# Substitutions in a minibinder against a bacterial thioredoxin-like protein

The target is a bacterial thioredoxin-like fold domain-containing protein.

Target sequence: MPLIMLMLLGAIAPAWGDELVMFGQQGCPYCAAWNREIGKIYDKTDEAKQVPLRRVDIHAERPADLRAVAGIHFTPTFVVMHCGREAARIVGYAGQELFWEQLDAALASIKKTTPAASPAPCSS

Starting minibinder: DEELYLAFEKMEFNYGDDFYSFSELREMYKNAKSKEEKEEIKKMANIAKEELLEYGGLSEKQLKKFKL

Structure prediction before any mutation:
Amino acid sequence: MPLIMLMLLGAIAPAWGDELVMFGQQGCPYCAAWNREIGKIYDKTDEAKQVPLRRVDIHAERPADLRAVAGIHFTPTFVVMHCGREAARIVGYAGQELFWEQLDAALASIKKTTPAASPAPCSS
Amino acid sequence: DEELYLAFEKMEFNYGDDFYSFSELREMYKNAKSKEEKEEIKKMANIAKEELLEYGGLSEKQLKKFKL
């Protein structure tokens, strides 16, 4: 009998979500500090709703969608991806207060006309 | 902004497959045996300074404190 029932309703969300990409590596003390101080609660924040966290090891093969992101020389380095492009970068981690200031400024800078309720398709 | 400078001075950055801080670069520069080694260490420091100027929140005045 045919397997037509598999024509199913899976989520068909586009892959073009905004992200906070954390470039890190094994044995990085400031990466560990960020994970302890921010990373444990990041997913519950309003910022994470707009830019979910994605972790990338700088020594691993670079994912194809991040090939244009160059010049990562410090760990941790955070890149705000918007519409598949680097929109902002935060180099290093010097404490919670500075991190939130930098991230909130980056998110404000990319907030043009897009409502926060859902990601709109990128206009390009 | 001395706290921000001190934090970045001890952060490690990658150059090739290795990790370096400015503290380590200063020690390496002090102990370098040849002009070629000293120039390579300066190159590493310049790369880190350029990234801090563009993305690290440091001004050019603050970057003058990153000396070998």
């Amino acid at each position: 009998m045919p397997l037509i029932m598999l024509m199913l309703l899976g989520a068909i969300a586009p892959a073009w979500g905004d992200e906070l990409v954390m470039f890190g590596q094994q044995g990085c003390p400031y990466c560990a500090a960020w994970n302890r101080e921010i990373g444990k609660i990041y997913d519950k924040t309003d910022e994470a709703k707009q830019v979910p966290l994605r972790r990338v090891d700088i020594h691993a093969e670079r994912p194809a969608d991040l090939r244009a992101v160059a010049g990562i020389h410090f760990t941790p380095t955070f890149v705000v991806m918007h519409c598949g492009r680097e929109a902002a970068r935060i180099v290093g981690y010097a404490g919670q207060e500075l991190f939130w200031e930098q991230l909130d400024a980056a998110l404000a800078s990319i907030k043009k006309t897009t409502p926060a309720a859902s990601p709109a398709p990128c206009s390009s | 902004d001395e706290e921000l400078y001190l934090a970045f001075e001890k952060m490690e950055f990658n150059y090739g497959d290795d990790f370096y801080s400015f503290s380590e670069l200063r020690e390496m520069y002090k102990n370098a045996k040849s002009k070629e080694e000293k120039e390579e260490i300066k190159k590493m420091a310049n790369i880190a300074k350029e990234e801090l100027l563009e993305y690290g929140g440091l001004s050019e005045k603050q970057l003058k404190k990153f000396k070998l």

All structures and binding outcomes here come from computation, and none has been measured.

## Trial 1: M11Q

What happens when glutamine replaces Met11 in a binder loop?

Prediction: M11Q leaves predicted binding essentially unchanged, so the starting sequence remains the working design. Met11 lies against the target's Tyr30, Phe74, Gly92 and Tyr93. Gln11 keeps the Tyr30 contact and trades the remaining packing for a hydrogen bond to the Tyr93 backbone, which may offset the loss.

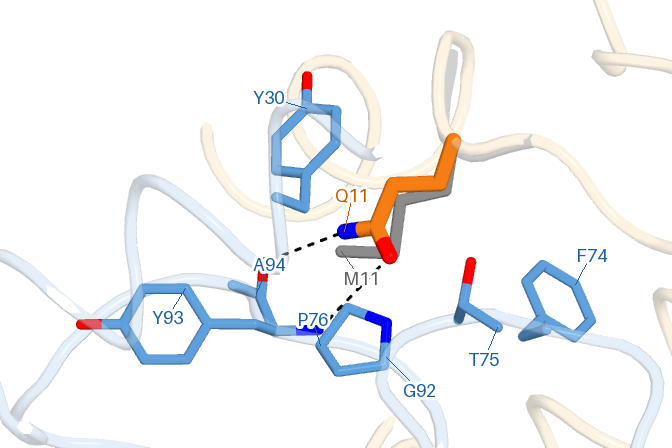
M11Q near target Tyr30, Phe74, Gly92 and Tyr93, with the old side chain gray, the new one orange and target residues blue. In every panel, a dashed line is a polar contact in that particular model; the discussion ignores those that don't recur across predictions.

## Trial 2: E12D and F13H

How does the binder respond to a shorter acid at loop position 12 and histidine at position 13 in its first strand?

Prediction: E12D with F13H ranks worse and is dropped. Glu12 only grazes the target's His73, Phe74 and Thr75, while Phe13 packs against His73 and Phe74. A more polar ring may suit that patch less well, but the variant cannot be placed reliably, and neither substitution can be singled out.

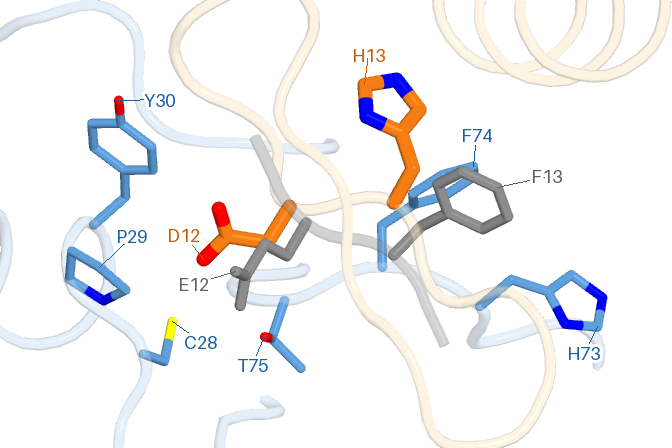
E12D and F13H beside target His73, Phe74 and Thr75.

## Trial 3: F13L

Can leucine stand in for the binder's Phe13?

Prediction: F13L is expected to reduce affinity, and Phe13 stays. The new contacts are uncertain. Leucine is hydrophobic but lacks a flat aromatic face, which plausibly matters against the rings of target His73 and Phe74.

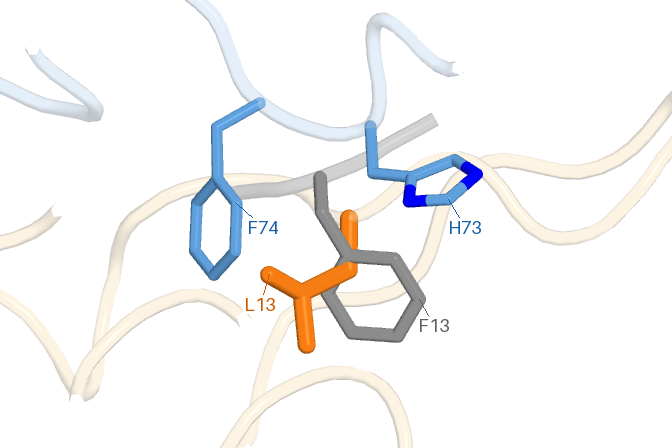
F13L beside target His73 and Phe74.

## Trial 4: K10Y

What does tyrosine do in place of Lys10 in the binder's first helix?

Prediction: K10Y ranks about level with the working design and is not adopted. Lys10 has only a glancing contact with target Tyr30. The variant's placement is uncertain, so there is no evidence that the two tyrosines pack together.

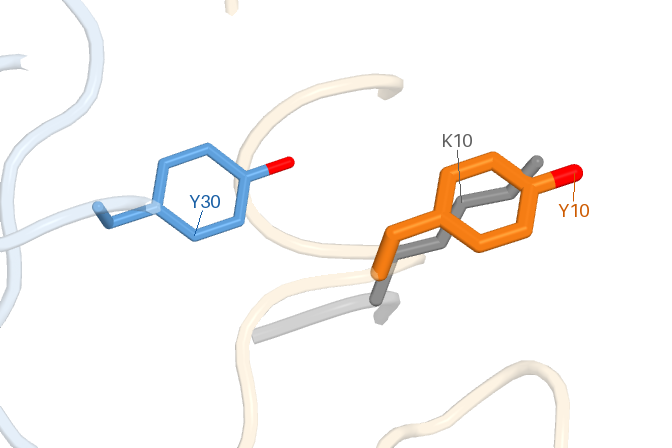
K10Y near target Tyr30.

## Trial 5: L4Y

And what does tyrosine do earlier in that helix, in place of Leu4?

Prediction: L4Y is predicted to stabilize the complex and joins the working design. Leu4 hardly reaches the target's Ala94 and Leu98. Tyr4 packs against both and hydrogen-bonds to the backbone of target Val91, so its longer reach and hydroxyl probably account for the gain.

Elsewhere, binder Asn14 gains a hydrogen bond to the target's His73 backbone, while binder Phe19 and Glu51 lose packing with target His59 and Val91, respectively.

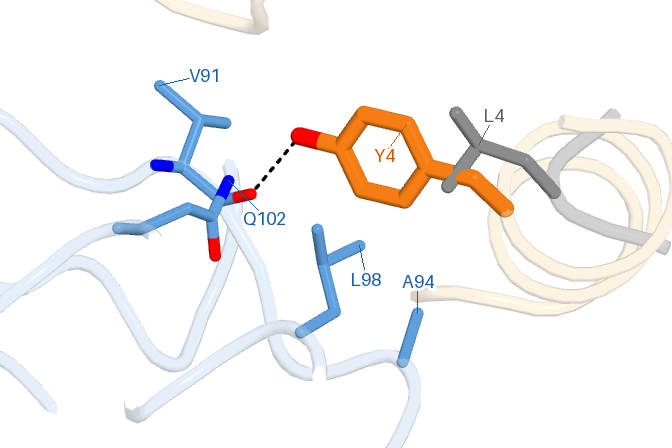
L4Y with target Val91, Ala94 and Leu98.

## Trial 6: Y55I

Can isoleucine take over from Tyr55 in the binder's third helix?

Prediction: With Y55I, predicted affinity falls sharply, so Tyr55 is retained. Its ring rests on Arg89 and Val91 in a target strand. No dependable binding arrangement emerges for the variant, but a shorter, branched side chain would probably cover less of that surface.

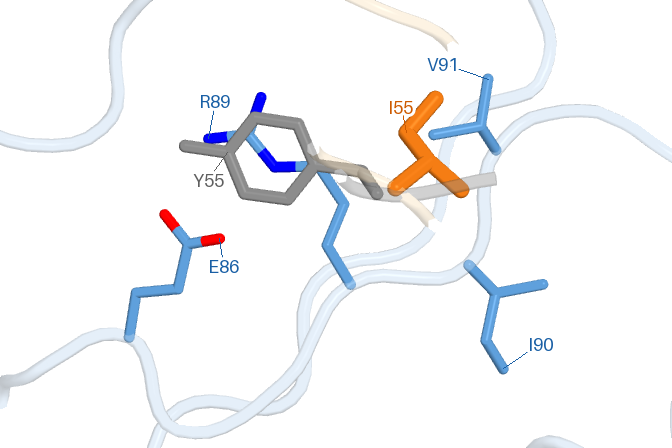
Y55I laid onto the earlier design's pose, near target Arg89, Ile90 and Val91.

## Trial 7: N14H and A48V

What follows from histidine at position 14 in the binder's first strand, together with valine at position 48 in its third helix?

Prediction: N14H with A48V reduces predicted binding, and the pair is discarded. Asn14 hydrogen-bonds to target Gln25, contacts Ile58, and engages the His73 backbone through both its side chain and its own backbone. Ala48 sits against target Phe74. Either site could be disturbed, and the variant's structure is too uncertain to say which.

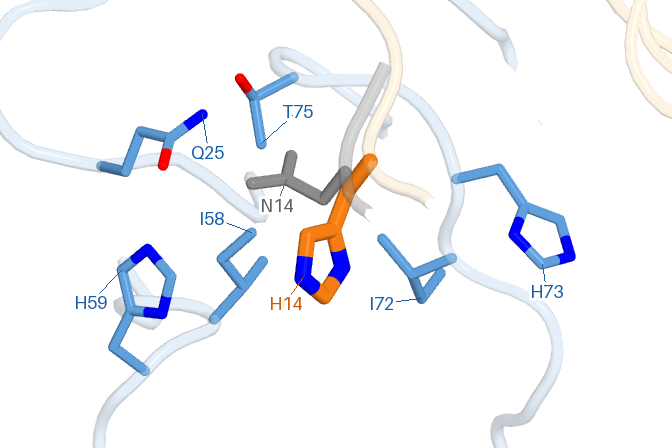
N14H near target Gln25, Ile58 and His73.

## Trial 8: E12L

How does a hydrophobic residue fare at binder loop position 12?

Prediction: E12L ranks worse, leaving Glu12 in place. In the working design, Glu12 forms a backbone-to-backbone hydrogen bond with target Thr75. Leucine could in principle make the same bond, and its actual contacts are unresolved, so the loss is unexplained.

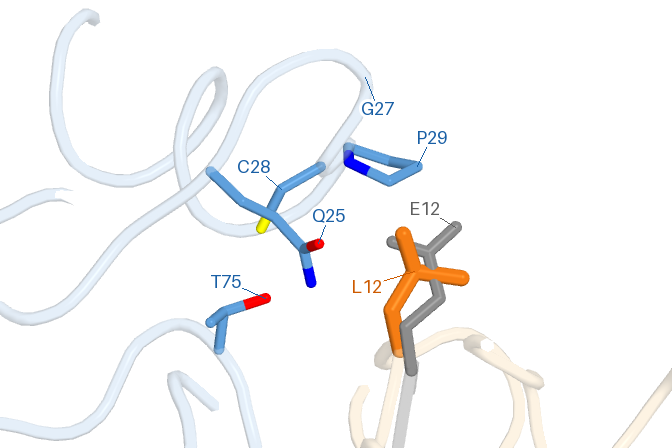
E12L near target Gln25, Pro29 and Thr75.

## Trial 9: F19E

What if glutamate replaces Phe19 in the binder's second strand?

Prediction: After F19E, predicted binding is about the same, and the working design keeps Phe19. That ring only brushes target Gln25, whereas Glu19 hydrogen-bonds to it. Other contacts shift too, with binder Phe8 gaining target Ala94 and losing Phe74. A new hydrogen bond does not guarantee a better ranking, perhaps because both partners must give up contacts with water.

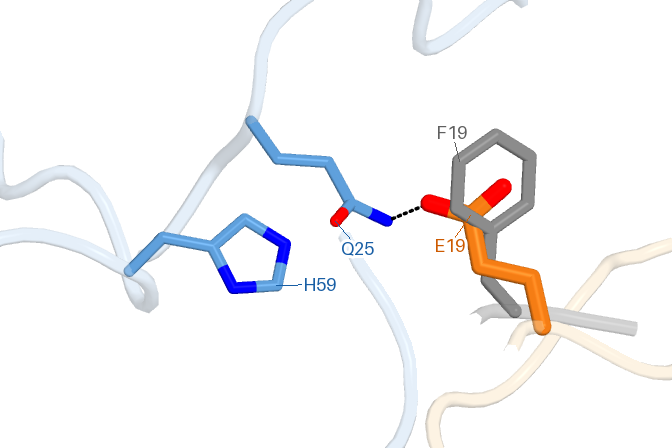
F19E beside target Gln25 and His59.

## Trial 10: N14H

What does histidine do at binder position 14 when Ala48 is left alone?

Prediction: N14H by itself is predicted to destabilize the complex and is set aside. It could therefore explain the loss in trial 7, although the effect of A48V remains unknown. The new contacts are unclear, but histidine may be unable to reproduce the amide's hydrogen bonds to target Gln25 and the His73 backbone.

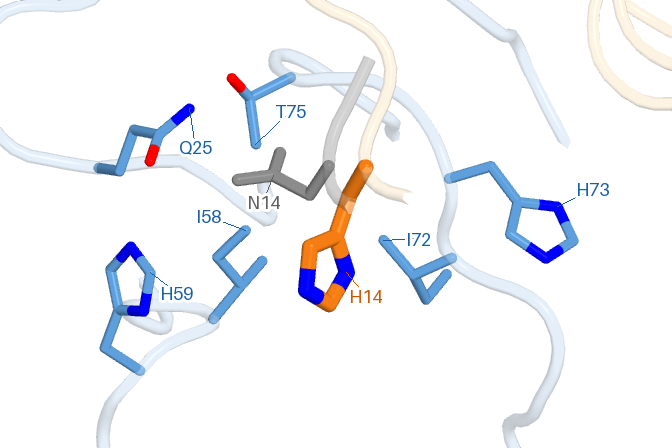
N14H with target Gln25, Ile58, His59 and His73.

## Trial 11: E12K and A48M

How does reversing the charge at binder position 12 combine with a longer side chain at position 48?

Prediction: E12K with A48M ranks far worse, and neither is kept. Glu12 supplies the backbone bond to target Thr75, and Ala48 lies close to target Phe74. Lysine might unsettle the loop, or methionine might crowd the ring, but without a trustworthy structure these remain guesses.

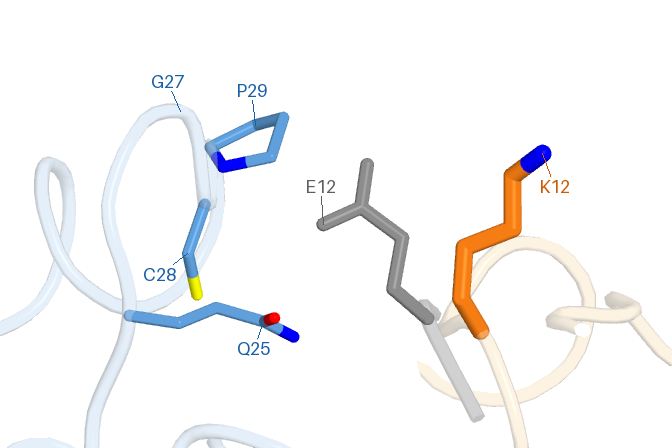
E12K near target Gln25, Cys28 and Pro29.

## Trial 12: A48F

What happens when the binder's Ala48 becomes an aromatic residue?

Prediction: Predicted affinity falls with A48F, so alanine stays. Phe48 still contacts target Phe74, but the surrounding interface rearranges. Binder Tyr4 loses target Leu98, and binder Phe8 exchanges target Phe74 and Val91 for Ala94. Binder Ala7 and Tyr55 gain hydrogen bonds through their backbones. The extra bulk may shift the binder's fit, though these mixed changes do not pinpoint the cause.

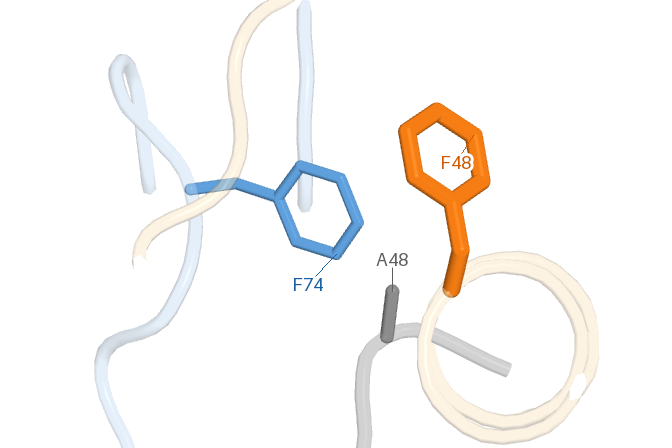
A48F beside target Phe74.

## Trial 13: F13L

How does leucine at binder position 13 fare now that Tyr4 is present?

Prediction: This time F13L is expected to reduce affinity greatly, and it is again dropped. The variant's placement remains doubtful. Together with trial 3, the result suggests that hydrophobicity alone cannot replace the fit of Phe13 against target His73 and Phe74.

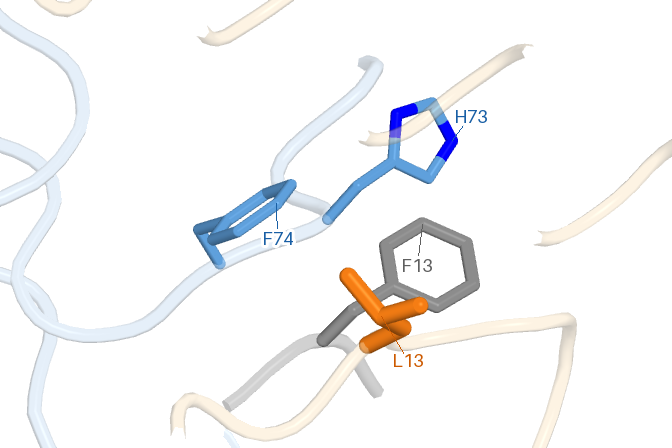
F13L next to target His73 and Phe74.

## Trial 14: K10N and F19E

What comes of pairing asparagine at binder position 10 with glutamate at position 19?

Prediction: K10N with F19E greatly improves predicted binding, and both enter the working design. Like the residues they replace, Asn10 only skims target Tyr30 and Glu19 only skims target Gln25.

The contact changes lie elsewhere. The backbone of binder Tyr55 gains hydrogen bonds to target Gln102 and the Val91 backbone. Binder Phe8 moves from target Phe74 and Val91 to Ala94, and binder Ile47 loses target His73. Several of these shifts also accompany A48F, so they do not fully explain the gain. F19E alone is neutral in trial 9, which points to Asn10 or the combination, but K10N is not tested separately.

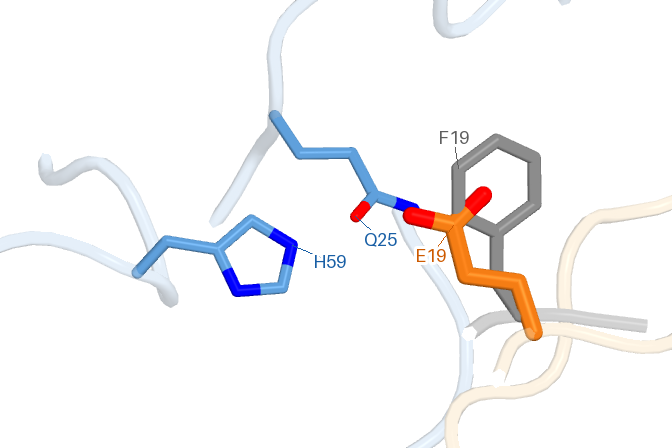
F19E near target Gln25 and His59.

## Trial 15: F8D

Can aspartate serve in place of Phe8 in the binder's first helix?

Prediction: F8D is predicted to destabilize the complex severely, so Phe8 remains. Its ring covers the target's Gly92 and Ala94. The variant has no reliable placement, but aspartate would probably remove that packing and put a charge against residues with no side chain able to balance it.

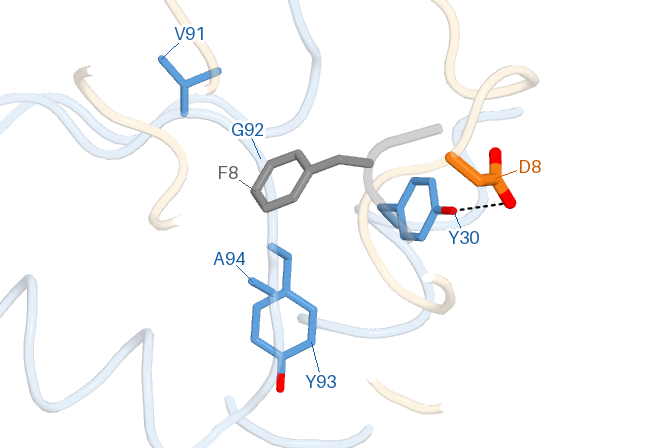
F8D near target Val91, Gly92 and Ala94.

## Trial 16: E12Y and Y55I

What results from adding a tyrosine at binder position 12 while exchanging the one at position 55 for isoleucine?

Prediction: E12Y with Y55I ranks far worse and is not carried forward. Glu12 bonds to the backbone of target Thr75, while Tyr55 packs against target Arg89 and Val91 and makes hydrogen bonds through its backbone. The new contacts cannot be established. Y55I alone causes a large predicted loss in trial 6, so this result says little about Tyr12.

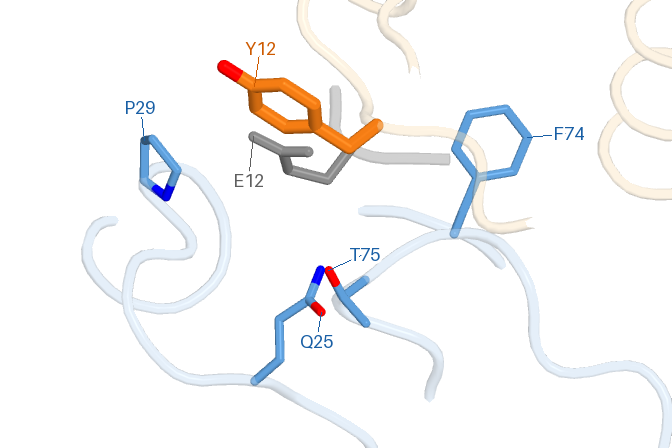
E12Y laid onto the earlier design's pose, near target Pro29, Phe74 and Thr75.

## Trial 17: N14Y

How does tyrosine compare with asparagine at binder position 14?

Prediction: N14Y is expected to enhance affinity and becomes part of the working design. Tyr14 preserves the hydrogen bond to target Gln25, the packing against Ile58 and His73, and the backbone pairing with His73. It gives up the side-chain bond to the His73 backbone but adds one to target His59.

Binder Glu12 also loses its bond to target Thr75, and binder Phe13 loses target His73. Tyrosine's ability to reach both Gln25 and His59 plausibly outweighs these losses. Since the smaller histidine ranks worse here, placement of the polar group seems to matter more than size.

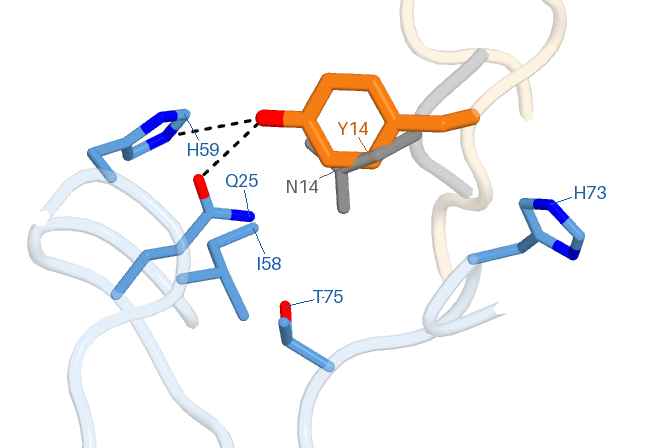
N14Y with target Gln25, Ile58, His59 and His73.

## Trial 18: M11Q

What does glutamine do at binder position 11 in the current working design?

Prediction: M11Q now ranks worse, and Met11 is kept. Gln11 contacts target Tyr30 and Gly92 and again bonds to the Tyr93 backbone, but it lacks methionine's packing against Phe74 and Tyr93. A similar trade is neutral in trial 1, so its cost appears to depend on the rest of the binder.

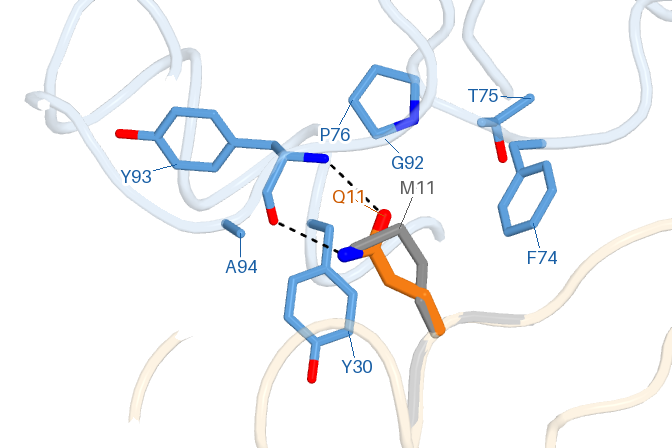
M11Q among target Tyr30, Phe74, Gly92 and Tyr93.

## Trial 19: M11Q and Y14F

What if glutamine at binder position 11 is combined with removal of the Tyr14 hydroxyl?

Prediction: M11Q with Y14F sharply reduces predicted binding, and the working design stands. Gln11 behaves as in trial 18. Phe14 retains the packing against target Ile58 and His73 and the backbone pairing, but loses the hydrogen bonds to Gln25 and His59. Binder Glu51 also loses target Val91. The drop exceeds that for M11Q alone, suggesting that the hydroxyl contributes, at least alongside Gln11.

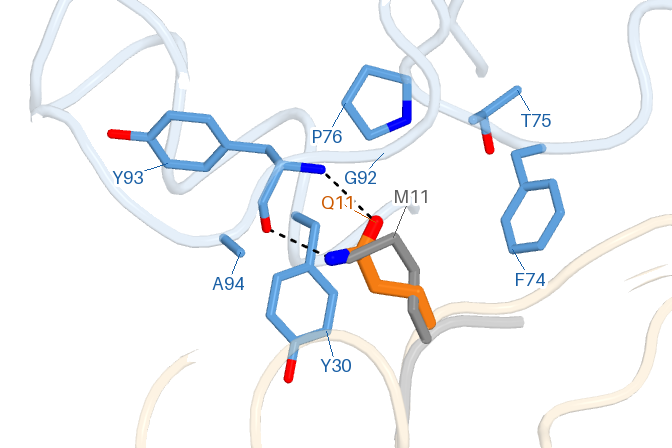
M11Q beside target Tyr30, Phe74, Gly92 and Tyr93.

## The best design

The best design comes from trial 17 and carries L4Y, K10N, N14Y and F19E. It ranks far better than the start, and its interface is predicted with confidence.

Final sequence: DEEYYLAFENMEFYYGDDEYSFSELREMYKNAKSKEEKEEIKKMANIAKEELLEYGGLSEKQLKKFKL

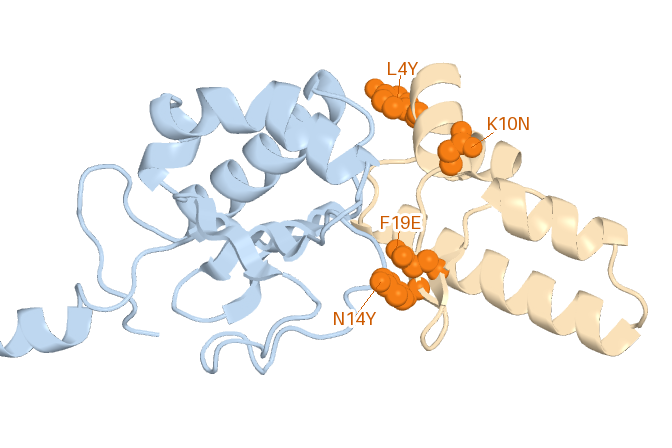
The whole final complex, with the target pale blue, the binder pale orange and the side chains that differ from the start as orange spheres.

## What this target wants from a binder

The predictions favor nonpolar packing around target Phe74, supplied by binder Met11, Phe13 and Leu52. Binder Glu51 also lies against that ring and hydrogen-bonds to target His73. Along the target's Arg89 to Ala94 stretch, they favor aromatic side chains at binder positions 8 and 55, with Ala7 contacting target Tyr30 and Ala94.

At binder position 14, the preferred residue is tyrosine, which packs against target Ile58 and His73 while bonding to Gln25 and His59. Tyrosine is also favored at position 4, although it is not among the main contacts in the final model. Asn10 and Glu19 are supported as a pair, with Glu19 bonding to target Gln25 in that model.

The predictions argue against leucine at binder position 13, isoleucine at 55, aspartate at 8, histidine at 14 and glutamine at 11 in the improved design. Every variant that enlarges Ala48 or replaces Glu12 also ranks worse, but only A48F and E12L test those positions alone.